Researcher: The target is a protein listed as "DNA, complete genome", with this sequence: MNWLKGTAAAVGLMVSCVAVADSAAQVELMDNLHQRMLDALQASSVDQVTEVFGDLDRYRPGIRSSANETCFKAYEALGWVLSDLVVQADMEDPLPELKGHQKDYEQKRLACKAGA

The starting antibody Fv, numbered sequentially along each chain, is: VH: QVQLPESGPRLVKPSETLSLTCSVSGESINQYNYYWTWIRQHPGKGLEWIGNIRDSGYSYYSPSLKTRLTISIDTSKNQFYLRLNSATAADTAVYYCARNRLNFGTDKPTIGTIDVWGQGTTVTVSS VL: DIVMTQSPLSLPVTPGEPASISCRSSQSLLKKKLLSSLDWYLQKPGQSPQLLIYLISNRASGVPDRFSGSGSGTYFTLKISRVEAEDVGVYYCMQNRQLPYTFGQGTKVEIK

Predicted starting complex, target first:
């Protein structure tokens, strides 16, 4: 897995050859993954869901190595939200943990954004 | 290779707490694509899902056991736990820890599929 | 809770012959096909259960192609096209459409 060095902030397509350099770029990556999951679920596309999770896993080592602990915690919390959204989309009853995970993610995301 | 050995006392007195540990080896327990699960099998009977946990804040319990049951996780030790208060003879069973997968990366998506089972440990509740 | 009912509960078989196990749910498991709704597990004598079929019809890794699953809605079937001696054990269906996950009562397959 390649890491961005320095400066790439990408909406839509992340270049994985350099480390994600700062917390603003890391928040943008998280927002992009989140929106891609919403779009995948709207489309009922198994392939797009699989792609988002693949990218989430692929970027994780770079985020772990380059992000401060606050931003890494937000990234991990995002994974839980994305997983919940997929589970919720296939259930009739509300998934109880989704709201709690969403609240946890947003708090950590804001802390990551602010600590930039 | 992931392994899920169960450990804990094999004999529990009535009214005491049944406590078991699942030690996960071969991977990190703190992963969003898995639920860590307890299942039991009563003597001569079928399987009963007890509950699961994905992270320290979110456990799901069988309604029949919910008032007595705590499932917890310690990611630093790579372990998750079962505590069942006020044990009775009806709690005598083989207890399995297990992994539910949501595996979306390389395989077809699944939810709640149990792809790894522990060896099982027999717990007897007897005076 | 979704109740899963298996039939038969005991299935004596002759090696080489086909076998069929049914599983019926008290509520429809048919919904979005994004995730699993019904799995099958085999518990061989003296062993822990093991995954056999997931998402109604997909064989787990290493499961021979003589095993097949089918069904939708409230009725599901596991078939063994030619039973072998190693296929003995207790077969369980499990719904994972909603919590709590629930198993059928089990079908004991044994050589007669």
């Amino acid at each position: 897995m390649n890491w961005l060095k320095g400066t790439a902030a990408a909406v839509g397509l992340m270049v994985s050859c350099v480390a994600v350099a700062d917390s603003a770029a890391q928040v943008e990556l998280m927002d992009n993954l989140h929106q891609r999951m919403l779009d995948a679920l709207q489309a009922s596309s198994v392939d797009q869901v699989t792609e988002v999770f693949g990218d989430l896993d692929r970027y994780r080592p770079g985020i772990r190595s380059s992000a401060n602990e606050t931003c890494f915690k937000a990234y991990e919390a995002l994974g839980w939200v994305l997983s919940d959204l997929v589970v919720q989309a296939d259930m009739e009853d509300p998934l109880p943990e989704l709201k709690g995970h969403q609240k946890d993610y947003e708090q950590k995301r804001l802390a990551c954004k602010a600590g930039a | 290779q992931v392994q899920l050995p169960e450990s804990g006392p094999r004999l529990v007195k009535p009214s005491e707490t049944l406590s078991l540990t699942c030690s996960v080896s071969g991977e990190s327990i703190n992963q969003y694509n898995y639920y860590w699960t307890w299942i039991r099998q009563h003597p001569g009977k079928g399987l009963e899902w007890i509950g699961n946990i994905r992270d320290s804040g979110y456990s799901y319990y069988s309604p029949s056991l919910k008032t007595r049951l705590t499932i917890s996780i310690d990611t630093s030790k790579n372990q998750f736990y079962l505590r069942l208060n006020s044990a009775t003879a009806a709690d005598t069973a083989v207890y399995y820890c297990a992994r539910n997968r949501l595996n979306f990366g390389t395989d077809k998506p699944t939810i709640g599929t149990i792809d790894v089972w522990g060896q099982g440990t027999t717990v007897t509740v007897s005076s | 809770d979704i109740v899963m009912t298996q039939s038969p509960l005991s299935l004596p078989v002759t090696p080489g012959e086909p076998a069929s196990i049914s599983c019926r749910s008290s509520q429809s498991l048919l919904k979005k096909k994004l995730l699993s709704s019904l799995d099958w597990y085999l518990q061989k004598p003296g062993q822990s259960p093991q995954l056999l079929i997931y998402l109604i019809s997909n064989r787990a890794s290493g499961v021979p192609d003589r095993f097949s699953g089918s069904g939708s809605g409230t009725y599901f079937t596991l078939k063994i096209s030619r039973v072998e001696a190693e296929d003995v054990g207790v077969y369980y269906c499990m719904q994972n459409r909603q919590l709590p996950y629930t198993f059928g009562q089990g079908t004991k397959v044994e050589i007669k």

Modeller: Every structure and binding effect here is a computational prediction, not a measurement.

Researcher: What does VH Asn30Arg/Tyr58His do?

Modeller: VH Asn30 grazes target Trp80, and VH Tyr58 rests against target Glu97. Computed binding goes down. Arg30 finds no steady partner, His58 meets target Pro96 and Glu97, and VL Leu35 loses its backbone hydrogen bond to target Asp90. Either mutation could be responsible.

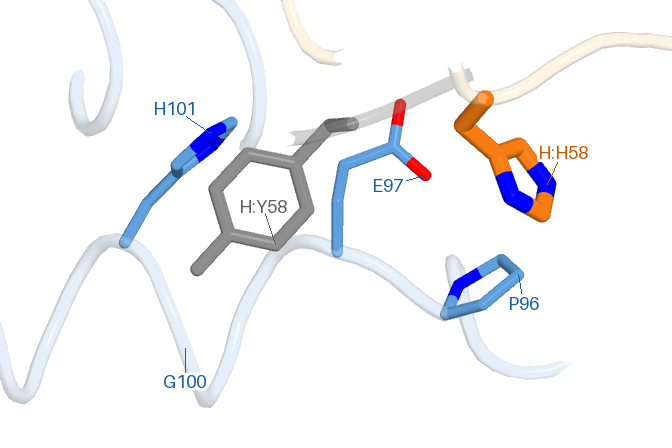
VH Tyr58His near target Pro96 and Glu97, with the old side chain gray, the new orange and target residues blue. Throughout, dashed lines are the polar contacts of just the one model drawn; a bond that most other predictions lack is treated as absent in the text.

Researcher: And VH Tyr32Phe/VL Ser36Pro?

Modeller: VH Tyr32 nestles among target Phe53, Leu56, Gly79, Trp80 and Ser83, hydrogen bonding to Asp57 and Ser83. VL Ser36 brushes target Asp90. The predicted effect is negative. Phe32 keeps some packing but neither bond, and Pro36 has no stable contact. The missing hydroxyl probably matters, though proline may also disturb its loop.

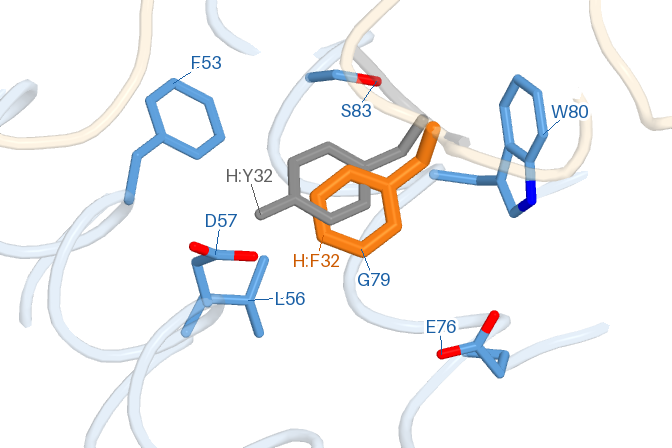
VH Tyr32Phe among target Phe53, Leu56, Asp57 and Trp80.

Researcher: What about VH Tyr32Ile/VL Lys33Asn?

Modeller: This replaces the same tyrosine and a lysine that skims target Asp90. Computed binding falls sharply. No reliable bound arrangement emerges, so it is only an inference that isoleucine cannot replace the ring and hydroxyl.

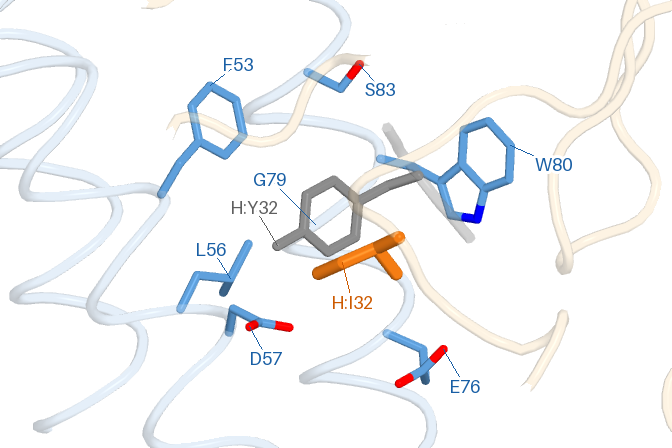
VH Tyr32Ile with target Phe53, Leu56, Asp57 and Trp80.

Researcher: How does VH Pro109Ile fare?

Modeller: The proline, in CDR-H3, lies against target Val46. Computed binding goes up, and this mutant becomes the parent. Ile109 reaches both target Val46 and Val49, probably covering this hydrophobic helix surface more fully.

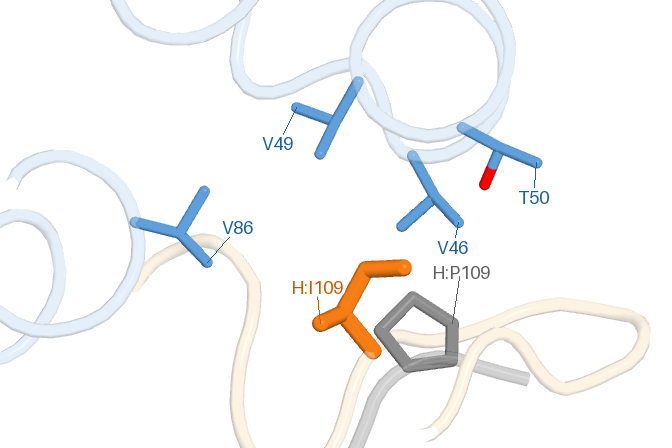
VH Pro109Ile beside target Val46 and Val49.

Researcher: What happens with VH Gln31Tyr/Ile111Arg?

Modeller: VH Gln31 scarcely reaches target Trp80, while VH Ile111 leans on target Val87. The predicted effect is positive, and both mutations are kept. Tyr31 packs against target Asp57 and hydrogen bonds to it, while Arg111 retains the Val87 contact. The new bond is a plausible reason, but neither mutation is isolated.

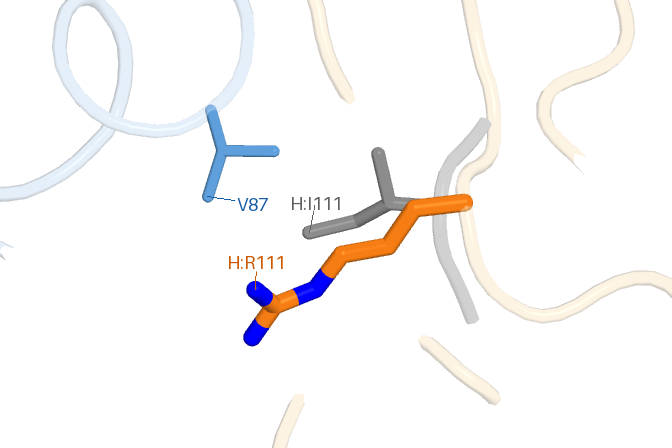
VH Ile111Arg beside target Val87.

Researcher: And VH Leu102Lys/VL Leu35Arg?

Modeller: In the parent, VH Leu102 touches target Phe53, and VL Leu35 holds target Asp90 through packing and a backbone hydrogen bond. The predicted effect is strongly negative, with no dependable placement of the antibody. Burying a charge where either leucine sat may be costly.

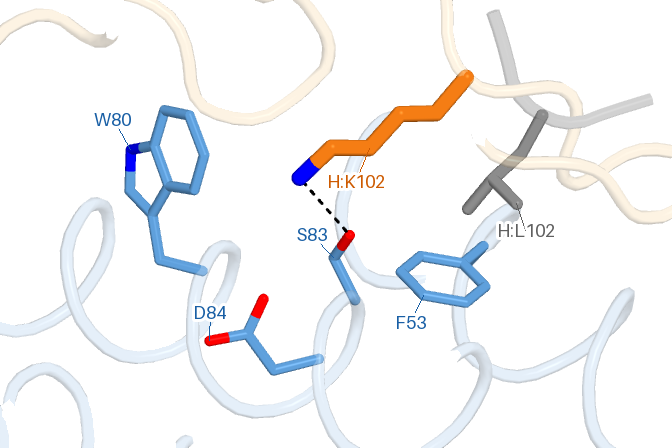
VH Leu102Lys with target Phe53, Trp80, Ser83 and Asp84.

Researcher: What about VH Tyr58Phe/VL Leu35Glu?

Modeller: The tyrosine sits against target Glu97, the leucine against target Asp90. Computed binding drops steeply, and the antibody shifts. Phe58 contacts target Pro96 and Glu97, but Glu35 has no steady partner. Repulsion from Asp90 is a likely cause, although the lost hydroxyl could contribute.

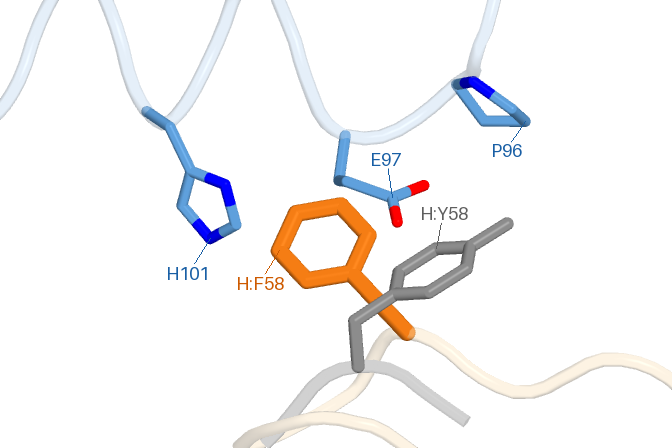
VH Tyr58Phe near target Pro96 and Glu97.

Researcher: What does VH Lys108Ile do?

Modeller: This CDR-H3 lysine only grazes target Val46. There is a large negative predicted effect. Ile108 merely brushes target Thr50, the antibody moves, and VH Arg54 loses its salt bridge to target Glu97. The local contacts do not explain this.

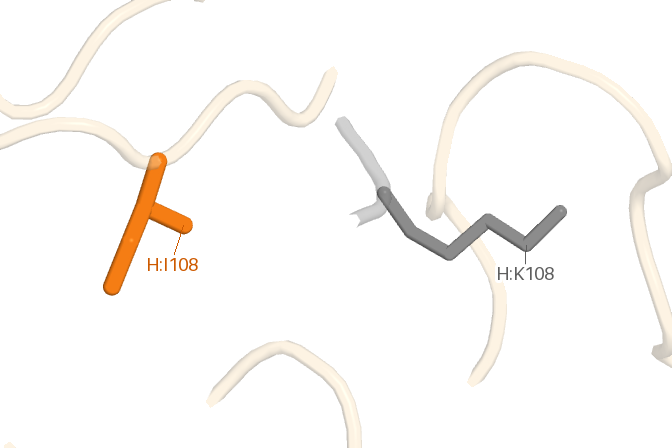
VH Lys108Ile, with the old binder overlaid on the new pose and no target residue close enough to draw.

Researcher: And VH Asn30Arg alone?

Modeller: VH Asn30 now hydrogen bonds to target Glu76 and has a backbone bond to target Arg60. Computed binding rises, giving a new parent. Arg30 keeps the backbone bond and forms salt bridges with target Glu69 and Glu76, apparently outweighing repulsion from target Arg64. The earlier pairing may have suffered from VH His58 or from its different parent.

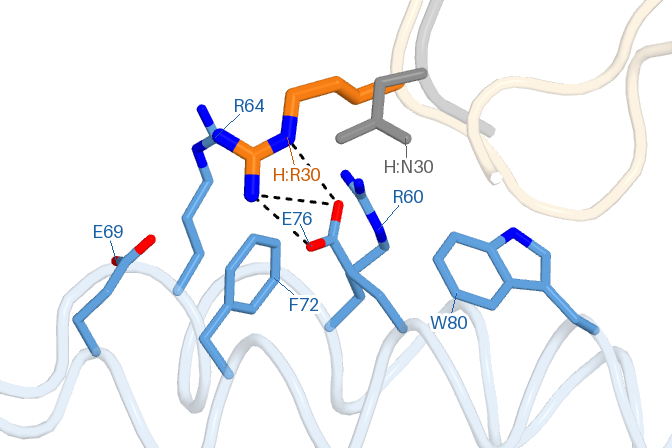
VH Asn30Arg among target Arg60, Arg64, Glu69 and Glu76.

Researcher: How about VL Arg97Leu?

Modeller: This CDR-L3 arginine has no lasting target contact. Computed binding is about the same, so the parent stays. Leucine makes no steady contact either, which probably explains the indifference.

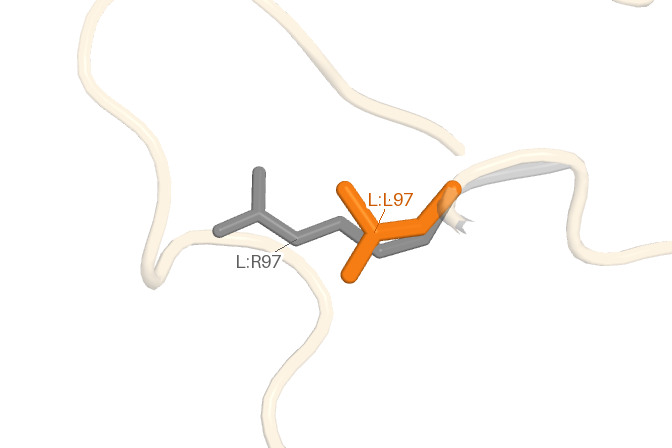
VL Arg97Leu, with the old binder overlaid on the new pose and no target residue close enough to draw.

Researcher: What comes of VH Arg30Asn/Ser56Asp?

Modeller: VH Arg30 pairs with target Glu69 and Glu76. VH Ser56 fits against target Trp80 and His101, hydrogen bonding to the histidine. The predicted effect is negative. Asn30 lacks the salt bridges, and Asp56 hardly reaches either ring, so both losses may count.

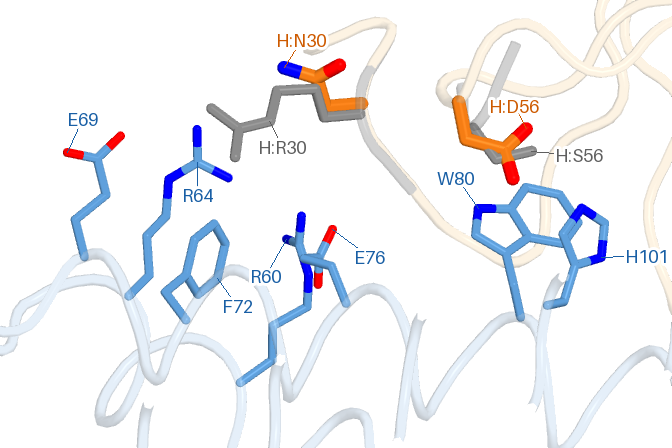
VH Arg30Asn/Ser56Asp with target Glu69, Glu76, Trp80 and His101.

Researcher: And VL Gln98Glu?

Modeller: The glutamine makes no consistent contact with the target. The predicted effect is roughly neutral, and the mutation is not kept. Glu98 is also unengaged, presumably too distant for its charge to matter.

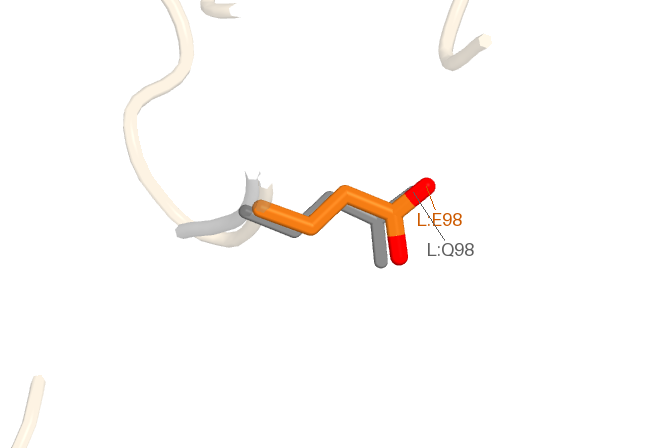
VL Gln98Glu, with no target residue close enough to draw.

Researcher: What does VH Ile109Gln do?

Modeller: The isoleucine now contacts target Val46, Val49 and Val86. Computed binding goes far down. Gln109 loses these contacts, the antibody shifts, and VH Arg30 parts from target Glu69. A polar amide seems poorly suited to this valine patch.

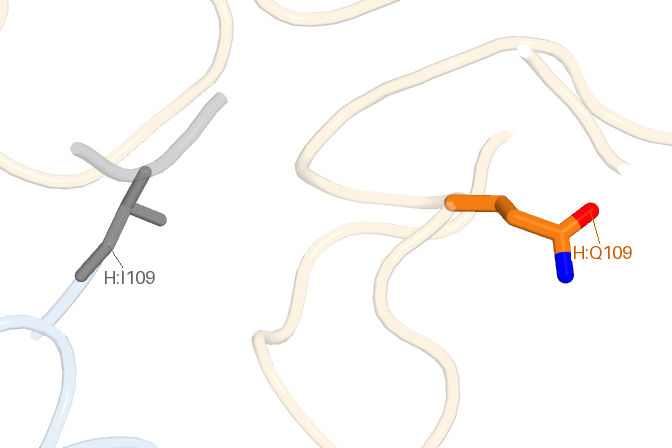
VH Ile109Gln, with the old binder overlaid on the new pose and no target residue close enough to draw.

Researcher: How does VH Arg54Tyr/Ser56Val fare?

Modeller: In CDR-H2, Arg54 forms salt bridges with target Asp84 and Glu97, while Ser56 touches target Trp80 and His101. The predicted effect is heavily negative. Tyr54 lies against target Trp80, Glu97 and His101 and hydrogen bonds to Asp84, while Val56 disengages. The added packing probably cannot repay the lost charge pairs and serine contacts.

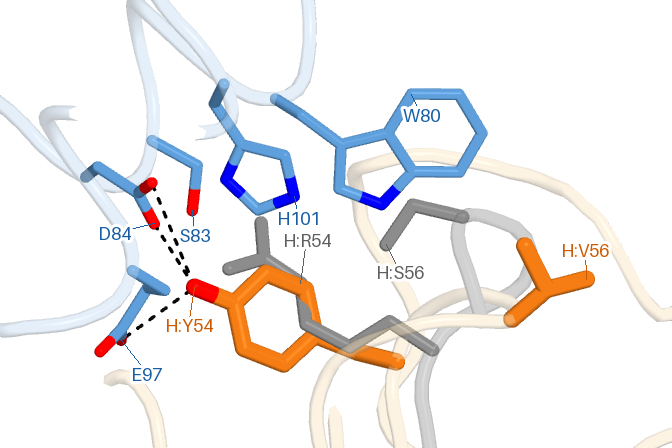
VH Arg54Tyr/Ser56Val with target Trp80, Asp84, Glu97 and His101.

Researcher: What about VL Lys31Gly/Arg97Leu?

Modeller: Neither old residue steadily touches the target. Computed binding goes up, and both mutations join the parent. Leu97 remains unengaged and Gly31 only skims target Asp90, but VL Lys32 gains contacts with target Asp90 and Glu92, and VL Lys33 hydrogen bonds to the backbone of target Leu41. Since Arg97Leu alone is neutral, glycine is the likely cause, perhaps letting CDR-L1 settle closer.

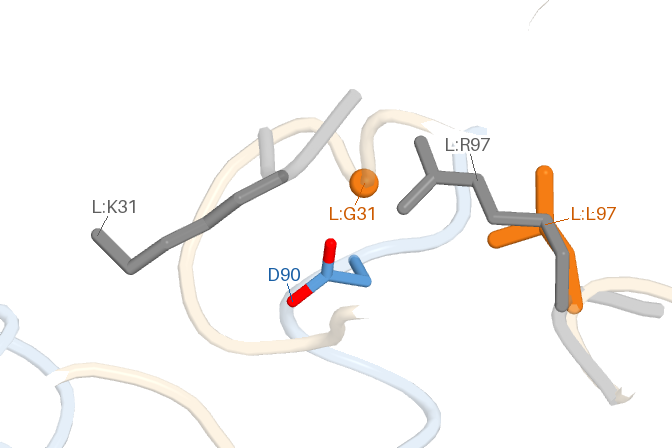
VL Lys31Gly/Arg97Leu with target Asp90.

Researcher: And VH Ser56Arg/Arg111Ile?

Modeller: The serine contacts target Trp80 and His101, the arginine target Val87. Computed binding goes down markedly. Ile111 still touches Val87. Arg56 gains a salt bridge to target Asp104 but loses the His101 bond and approaches target Lys108. Bulk and repulsion there may be responsible, though the mutations are not separated.

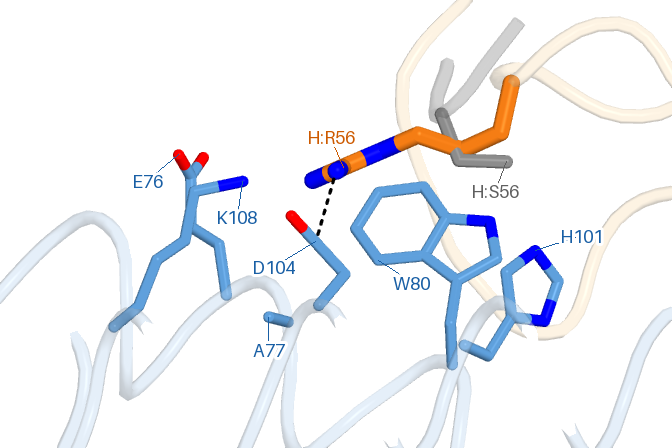
VH Ser56Arg among target Trp80, His101, Asp104 and Lys108.

Researcher: Which design is best overall?

Modeller: The one carrying VH Asn30Arg/Gln31Tyr/Pro109Ile/Ile111Arg and VL Lys31Gly/Arg97Leu, whose computed binding is far above the start: VH: QVQLPESGPRLVKPSETLSLTCSVSGESIRYYNYYWTWIRQHPGKGLEWIGNIRDSGYSYYSPSLKTRLTISIDTSKNQFYLRLNSATAADTAVYYCARNRLNFGTDKITRGTIDVWGQGTTVTVSS VL: DIVMTQSPLSLPVTPGEPASISCRSSQSLLGKKLLSSLDWYLQKPGQSPQLLIYLISNRASGVPDRFSGSGSGTYFTLKISRVEAEDVGVYYCMQNLQLPYTFGQGTKVEIK

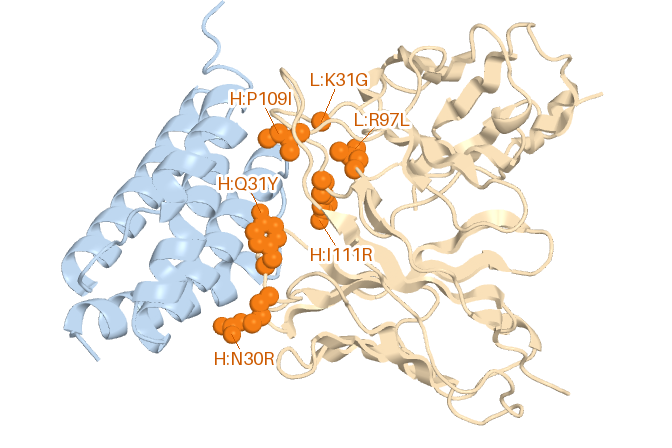
The final complex, with the target pale blue, the binder pale orange and changed side chains as orange spheres.

Researcher: What does this target want from a binder?

Modeller: The predictions favor hydrophobic packing alongside partners for its acidic residues. The clearest cases, from single mutations, are VH Ile109 on target Val46 and Val49, and VH Arg30 by target Glu69 and Glu76.

Paired mutations suggest the rest: VH Tyr31 and Tyr32 hydrogen bonding to target Asp57, VH Arg54 bridging target Asp84 and Glu97, small polar VH Ser56 at target His101, and nonpolar VH Leu102 on target Phe53. In VL, flexible Gly31 and uncharged Leu35 appear to support backbone bonds to target Asp90.

The predictions disfavor a polar residue at VH 109 and isoleucine in place of VH Lys108, despite that lysine's slight contact. Less certainly, they argue against charges at VH 102 or VL 35, and against replacing VH Tyr32, Arg54, Ser56 or Tyr58.